# Substitutions at the interface between a minibinder and HypC

The surface covered by this binder took in the target's N-terminus, a set of strands and loops bearing hydrophobic side chains, and one face of a helix near the C-terminus. The target was the hydrogenase maturation factor HypC from Pseudomonadota, and the binder was a three-helix protein of 66 residues.

Target sequence: MCLGIPGRIIRITDAARKLAMVDVSGVQREVNVACVVEDARPVEDCVGHWVLVHVGFAMSRIDEDEAAATLRVLNELGEVQQELAAMAGTA

Starting binder: SSIEEELIRLVRRIFVLMKRAYNKFKGEESEDFRRLKRDLEIFGDKYDKVKDDREKLLEFAREFLQ

This is the structural model for those sequences.
Amino acid sequence: MCLGIPGRIIRITDAARKLAMVDVSGVQREVNVACVVEDARPVEDCVGHWVLVHVGFAMSRIDEDEAAATLRVLNELGEVQQELAAMAGTA
Amino acid sequence: SSIEEELIRLVRRIFVLMKRAYNKFKGEESEDFRRLKRDLEIFGDKYDKVKDDREKLLEFAREFLQ
């Protein structure tokens, strides 16, 4: 279960409901960005920002360096899982 | 190792953020909210059992982040 993956907000799809299209590792999906927009600012100001996404929710804004570090950690987990699977494979 | 410290920091941060999102969106009748609620319940139950044991917390983080 992927609990938090970095994505980048690419456009607003519904400003009143605070919905935006987010690019998550090359896959675009509509995400609720209410947690990462400032009430005093236009919702369009979040376009271009990096966010940590769970399911259909942007949970927090992250900067580009934090997004890169998080993706590095998630990629290294994939490499560890591959090694553990190879070690467990006896057939 | 620095990757293990990053993992622990990430899993703790995600727990805080999921609780915030749950409180922000509770009352929604959406599949995404039901999924968030379920994931938070499963995560929280298991996290509480391992949060004070570094090796178990690392094992938990490897399972739940991928």

All structures and effects on binding were computed rather than measured, and they may be mistaken. Each mutant was built on and compared with the baseline, meaning the best design up to that point.

## L10Y+M18Y

On the binder's first helix, L10 lay against target T70, and M18 against target L3 and H54. With tyrosine at both positions, the binder was predicted to underperform the baseline.

Y10 hydrogen-bonded to the backbone of target G4, and Y18 to target H54 and the backbone of C2. However, binder I3 and Q66 lost contacts with the target helix, suggesting that the larger rings disturbed the overall fit.

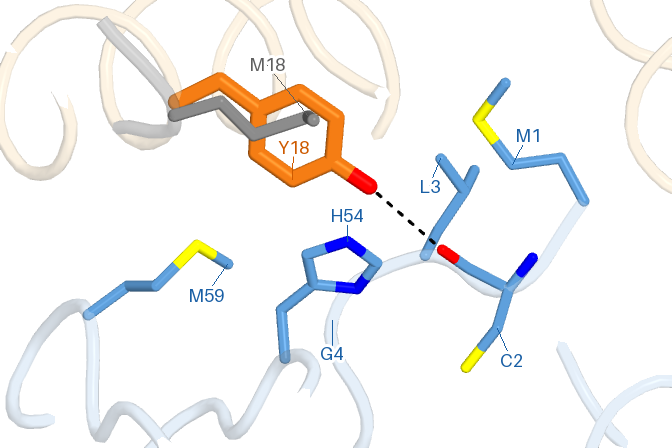
M18Y near target C2, L3, H54 and M59, with the old side chain in gray, the new one in orange and target residues in blue. The close-ups each come from a single predicted structure, whose polar contacts are dashed; a bond that most other predictions lack is treated as absent in the text.

## I3L+K24V

At opposite ends of the first helix, binder I3 touched target E76, and K24 touched target A34 and C35. With I3L+K24V, the binder ended up binding better in the prediction, and this mutant became the baseline.

The leucine reached target V73 as well as E76, while the valine kept only C35. Added hydrophobic contact at one end or removal of a charge at the other could have helped, but neither substitution was tried alone.

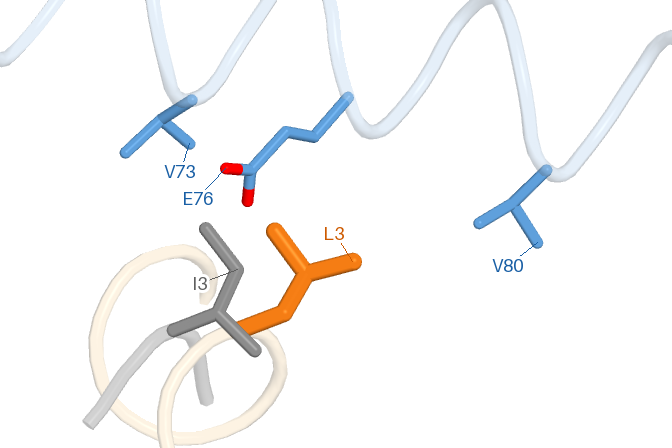
I3L beside target V73, E76 and V80.

## L17N+R62L

Binder L17, on the first helix, rested on target M59 and S60, while R62, on the third, met target L77. L17N+R62L was predicted to reduce affinity relative to the baseline.

Both new residues kept those partners, and N17 made a hydrogen bond to target S60. The contacts offered little explanation, though burying an amide in place of leucine may have cost more than the bond returned.

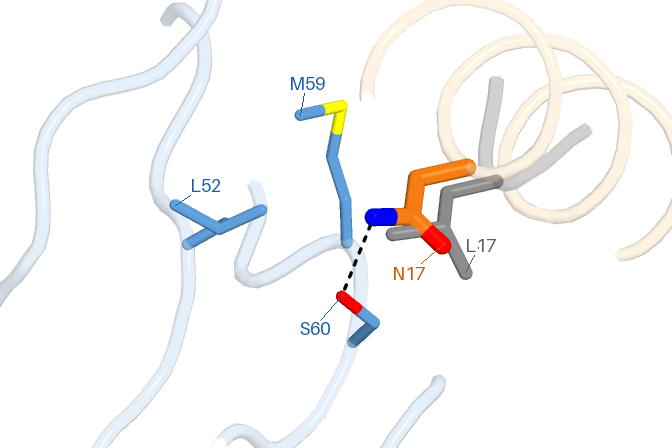
L17N with target L52, M59 and S60.

## V24K+D32L+L36S

Binder V24 touched target C35. On the second helix, D32 lay against target V55 and F57, and L36 also met that phenylalanine. Following V24K+D32L+L36S, the target was expected to be bound far worse than by the baseline.

The restored lysine hydrogen-bonded to the backbone of target C35, L32 moved over to target N32, and S36 still touched target F57. Binder I14, L17 and M18 each lost a contact. A small, polar serine probably covered the target's aromatic ring poorly, although its share of the loss could not be separated.

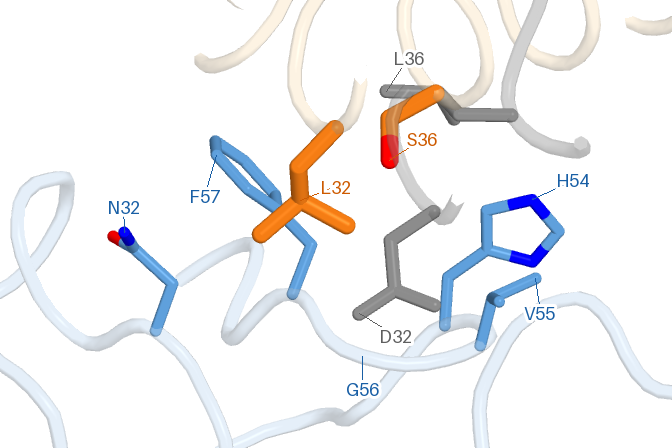
D32L+L36S near target N32, V55 and F57.

## L65P

Binder L65, at the end of the third helix, only grazed target M1, C2, L74 and L77. As modelled, the L65P mutant engaged the target less strongly than the baseline did.

The proline made no consistent contact, and neighboring Q66 lost target L77 and Q81. Proline restricts the backbone and lacks an amide hydrogen, so it probably displaced the binder's tail. A residue with little direct contact can still position its neighbors.

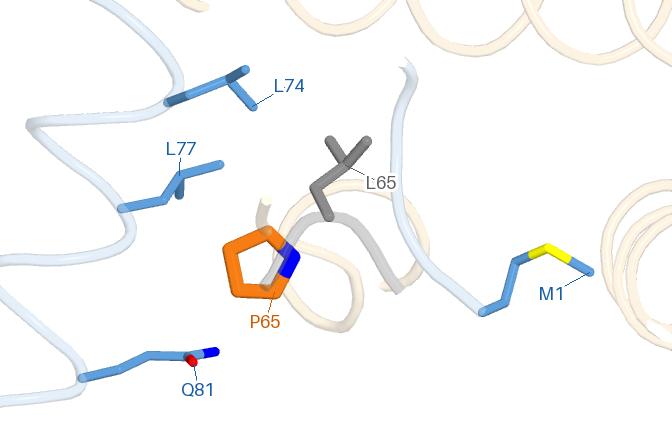
L65P with target M1, L74, L77 and Q81.

## L10M+L17Y+M18S

Along the first helix, L10 contacted target T70 and L74, L17 covered target M59 and S60, and M18 met target L3 and H54. Assessed with L10M+L17Y+M18S, the binder fell far short of the baseline in predicted binding.

M10 added target V73, Y17 exchanged target M59 for L52, and S18 merely brushed target M59. Binder L3, L7 and I14 also lost contacts. Enlarging one side chain while shrinking its neighbor may have kept the helix from lying evenly on the target.

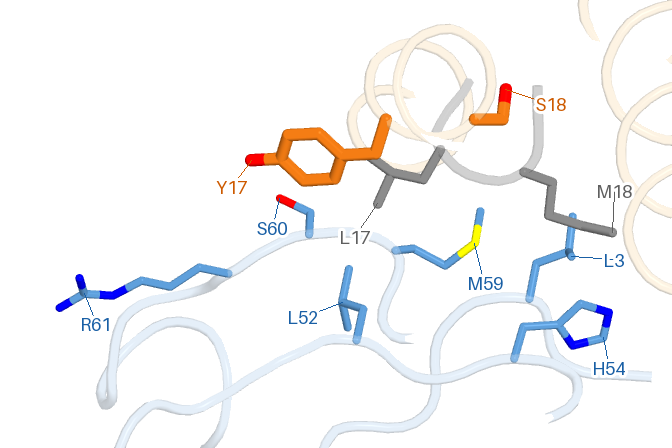
L17Y+M18S among target L3, L52, H54, M59 and S60.

## L3R+E28Y

Binder L3 sat against target V73 and E76, while E28, in the loop after the first helix, made glancing contact with target N32 and F57. With L3R+E28Y, predicted binding ended up worse than the baseline's.

R3 formed a salt bridge with target E76 but gave up V73, and binder L7 lost target L77. Y28 hardly reached the target. An exposed ion pair was plausibly poor compensation for hydrophobic contact with the target helix.

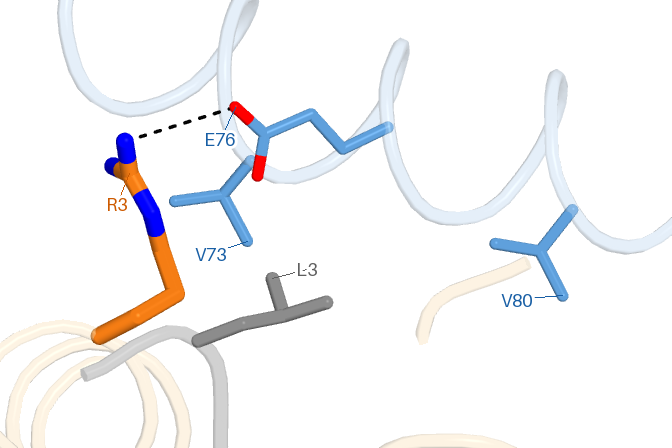
L3R beside target V73, E76 and V80.

## F25Y

Binder F25, at the end of the first helix, nestled among target N32, A34, C35 and F57. F25Y was predicted to leave affinity about where it was, and the baseline kept its phenylalanine.

The tyrosine retained these partners and added hydrogen bonds to the target backbone at N32, A34, C35 and A58, with further contacts appearing nearby. A hydroxyl must shed water to enter such a site, which may have cancelled the gain.

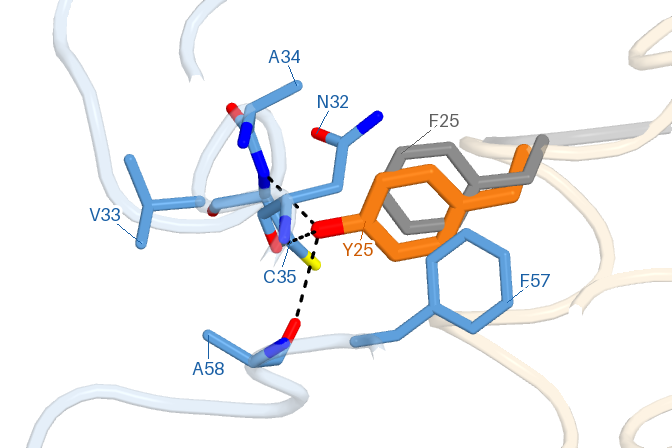
F25Y among target N32, A34, C35, F57 and A58.

## L17M+D32A

Binder L17 lay over target M59 and S60, and D32 over target V55 and F57. Following L17M+D32A, the target was predicted to be bound less well than by the baseline.

The methionine traded target M59 for L52, and the alanine no longer reached target V55. Either loss could have mattered, since the two came together.

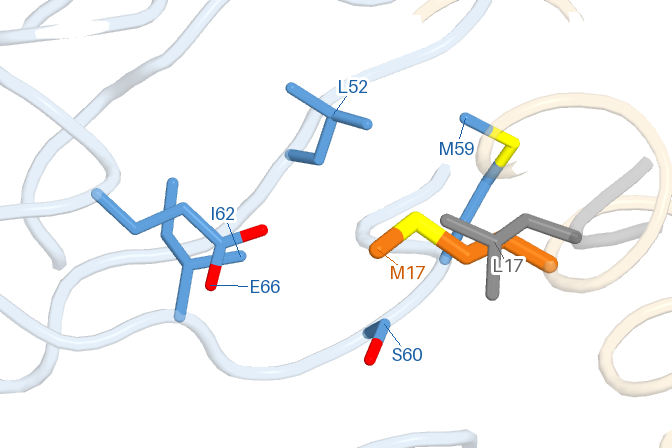
L17M near target L52, M59 and S60.

## R13E

Binder R13, midway along the first helix, formed a salt bridge with target E66. In the calculation, the R13E mutant engaged the target about as strongly as the baseline did, and it was not carried forward.

The glutamate put a like charge close to target E66, while binder L10 gained target V73 and I14 lost target G4. Tolerance of a full charge reversal suggested that this salt bridge contributed little, perhaps because water screened it.

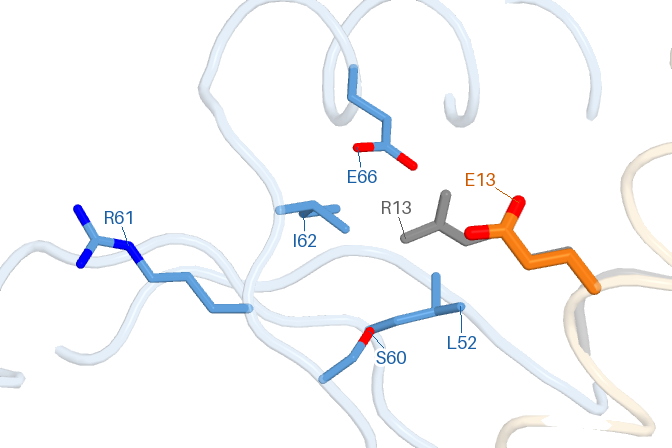
R13E with target S60, R61 and E66.

## L36F

On the second helix, binder L36 touched only target F57. With phenylalanine in its place, the binder was predicted to outperform the baseline, and L36F was kept.

The ring spanned target H54, F57 and M59. Binder A21 and F33 also came into contact with this patch, and Q66 gained a backbone hydrogen bond to target C2, although contacts with target G4 and L77 were lost. The gain belonged to this single substitution, most likely because a broad aromatic side chain filled space that leucine had left open.

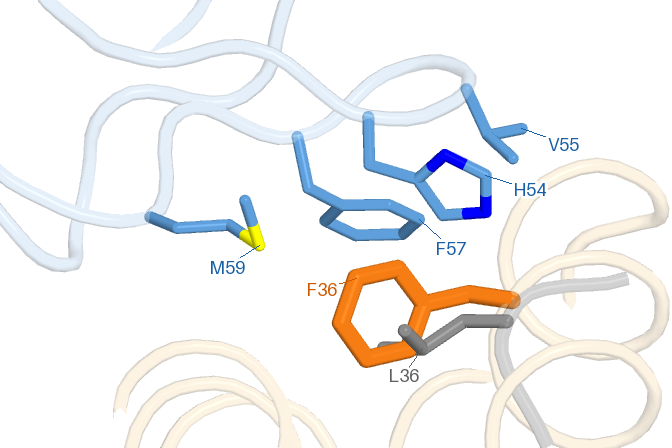
L36F against target H54, V55, F57 and M59.

## L10F+R13N+A21M

On the first helix, L10 met target T70 and L74, R13 paired with target E66, and A21 touched target M59. With L10F+R13N+A21M, the binder ended up with far worse predicted binding than the baseline.

F10 added target G4, N13 lost the salt bridge, and M21 reached target C35, F57 and M59. Meanwhile binder F36 lost target F57 and M59. The long methionine may have crowded that ring off its patch, though the other substitutions could also have contributed.

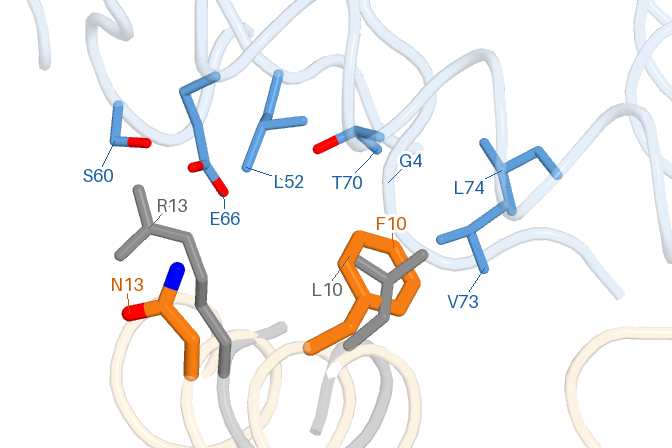
L10F+R13N near target G4, L52, E66, T70 and L74.

## L17Q+D39L

Binder L17 now rested on target S60, while D39, on the second helix, touched target M1 and hydrogen-bonded to target H54. L17Q+D39L was predicted to reduce affinity sharply relative to the baseline.

L39 touched target M1 and V55 but let go of H54. Q17 hydrogen-bonded to target H54 and S60, yet binder M18 and A21 lost hydrophobic contacts. The aspartate was perhaps the better-placed partner for the histidine, but a polar residue at position 17 was an equally plausible cause.

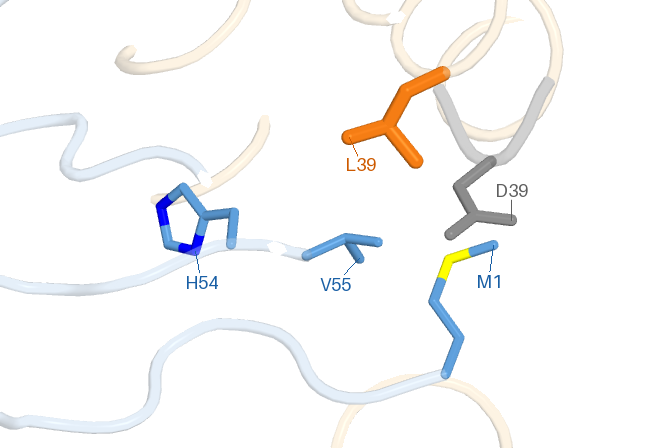
D39L with target M1, H54 and V55.

## I14Y+L17R

In the middle of the first helix, I14 leaned on target L3, and L17 on target S60. Following I14Y+L17R, the target was expected to be held more weakly than by the baseline.

Y14 hydrogen-bonded to the backbone of target G4, and R17 made a hydrogen bond to target S60 and a salt bridge with target E66. However, binder F64 lost its backbone hydrogen bond to target L3, and contacts with target L74 and L77 were rearranged. The bulkier pair seemed to gain local bonds at the expense of fit elsewhere.

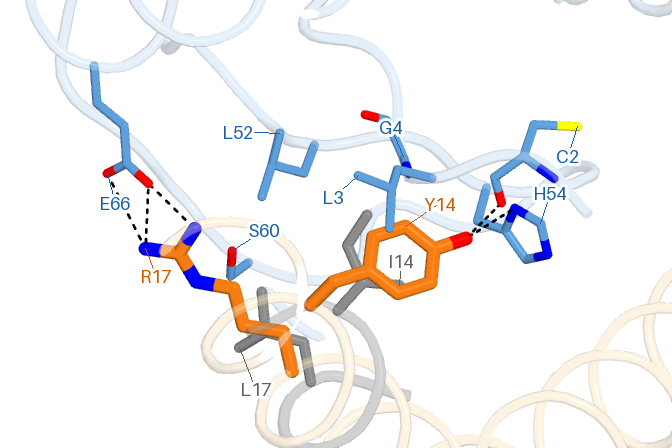
I14Y+L17R among target L3, G4, L52, S60 and E66.

## A21V+F64W

Binder A21 touched target M59. On the third helix, F64 lay against target M1 and L3 and shared a backbone hydrogen bond with the latter. The A21V+F64W mutant was computed to engage the target more strongly than the baseline did, and it replaced that design.

V21 reached target C35, F57 and M59, as methionine had, but this time binder F36 kept its contacts. W64 had the same partners as the phenylalanine. Compact filling by valine was an attractive explanation, although the larger indole could have helped too.

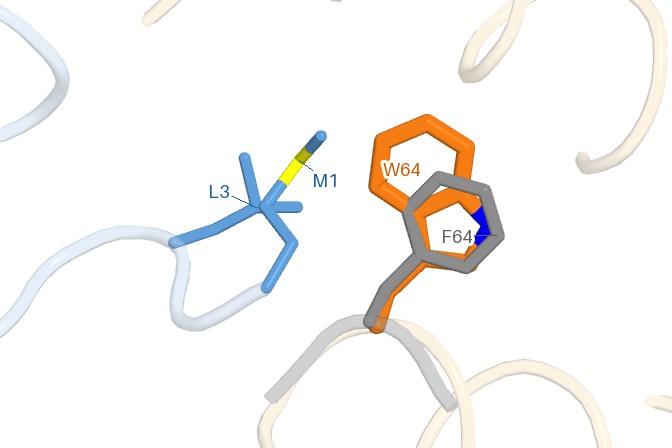
F64W beside target M1 and L3.

## F33A+R35Q+F60V

On the second helix, F33 touched target F57 and R35 skimmed target V55, while F60, on the third, had no persistent target contact. Assessed with F33A+R35Q+F60V, the binder surpassed the baseline in predicted binding, and all three substitutions were kept.

Q35 settled against target V55, A33 scarcely reached target F57, and V60 remained off the interface. Binder D32 gained a salt bridge with target R29, and F25 regained target A34. Removing two large rings may have let the helices adjust, but the contacts did not single out a cause.

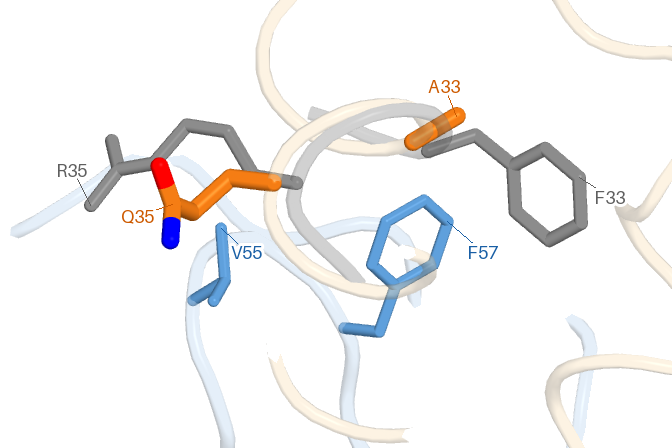
F33A+R35Q near target V55 and F57.

## The final design: I3L+A21V+K24V+F33A+R35Q+L36F+F60V+F64W

That mutant was the best overall. It was predicted to bind far better than the starting design, and its interface was modelled with confidence.

Final binder: SSLEEELIRLVRRIFVLMKRVYNVFKGEESEDARQFKRDLEIFGDKYDKVKDDREKLLEVAREWLQ

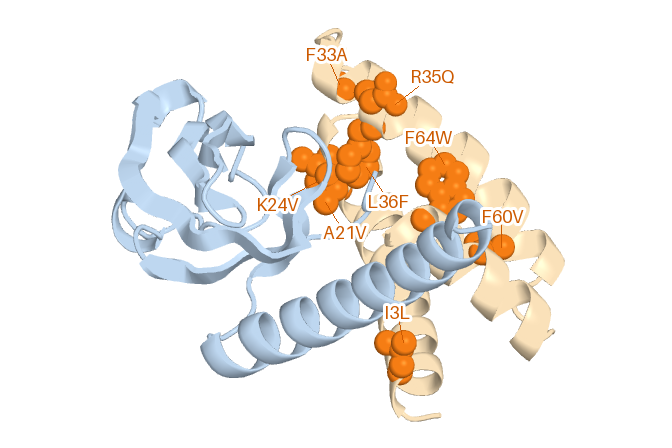
The whole final complex, with the target in pale blue, the binder in pale orange and the side chains that differ from the start as orange spheres.

## What HypC wanted from a binder

The predictions favored close hydrophobic coverage of target C35, H54, F57 and M59. The clearest evidence was for phenylalanine at binder position 36. Around it, the best design had compact valines at 21 and 24 and an aromatic ring at 25, where phenylalanine and tyrosine served about equally. Binder D32 and D39 supplied polar partners for target R29 and H54.

Along the target helix, the favored design placed leucines at binder positions 3, 7 and 10. Target L3 was enclosed by binder I14, M18, F43 and W64, and the binder's tail paired backbone to backbone with the target's N-terminus. Proline at binder position 65, within that tail, was disfavored.

Every mutant that replaced binder L10, I14, L17, M18, D32 or D39 fared worse, although always alongside other substitutions, so the case for keeping each was suggestive only. Extra hydrogen bonds and salt bridges did not reliably improve predicted binding, and the charge at binder position 13 mattered little. On the whole, the predictions favored nonpolar side chains sized to fill gaps without displacing their neighbors, and went against adding bulky rings or replacing hydrophobic residues with polar ones in the middle of the first helix.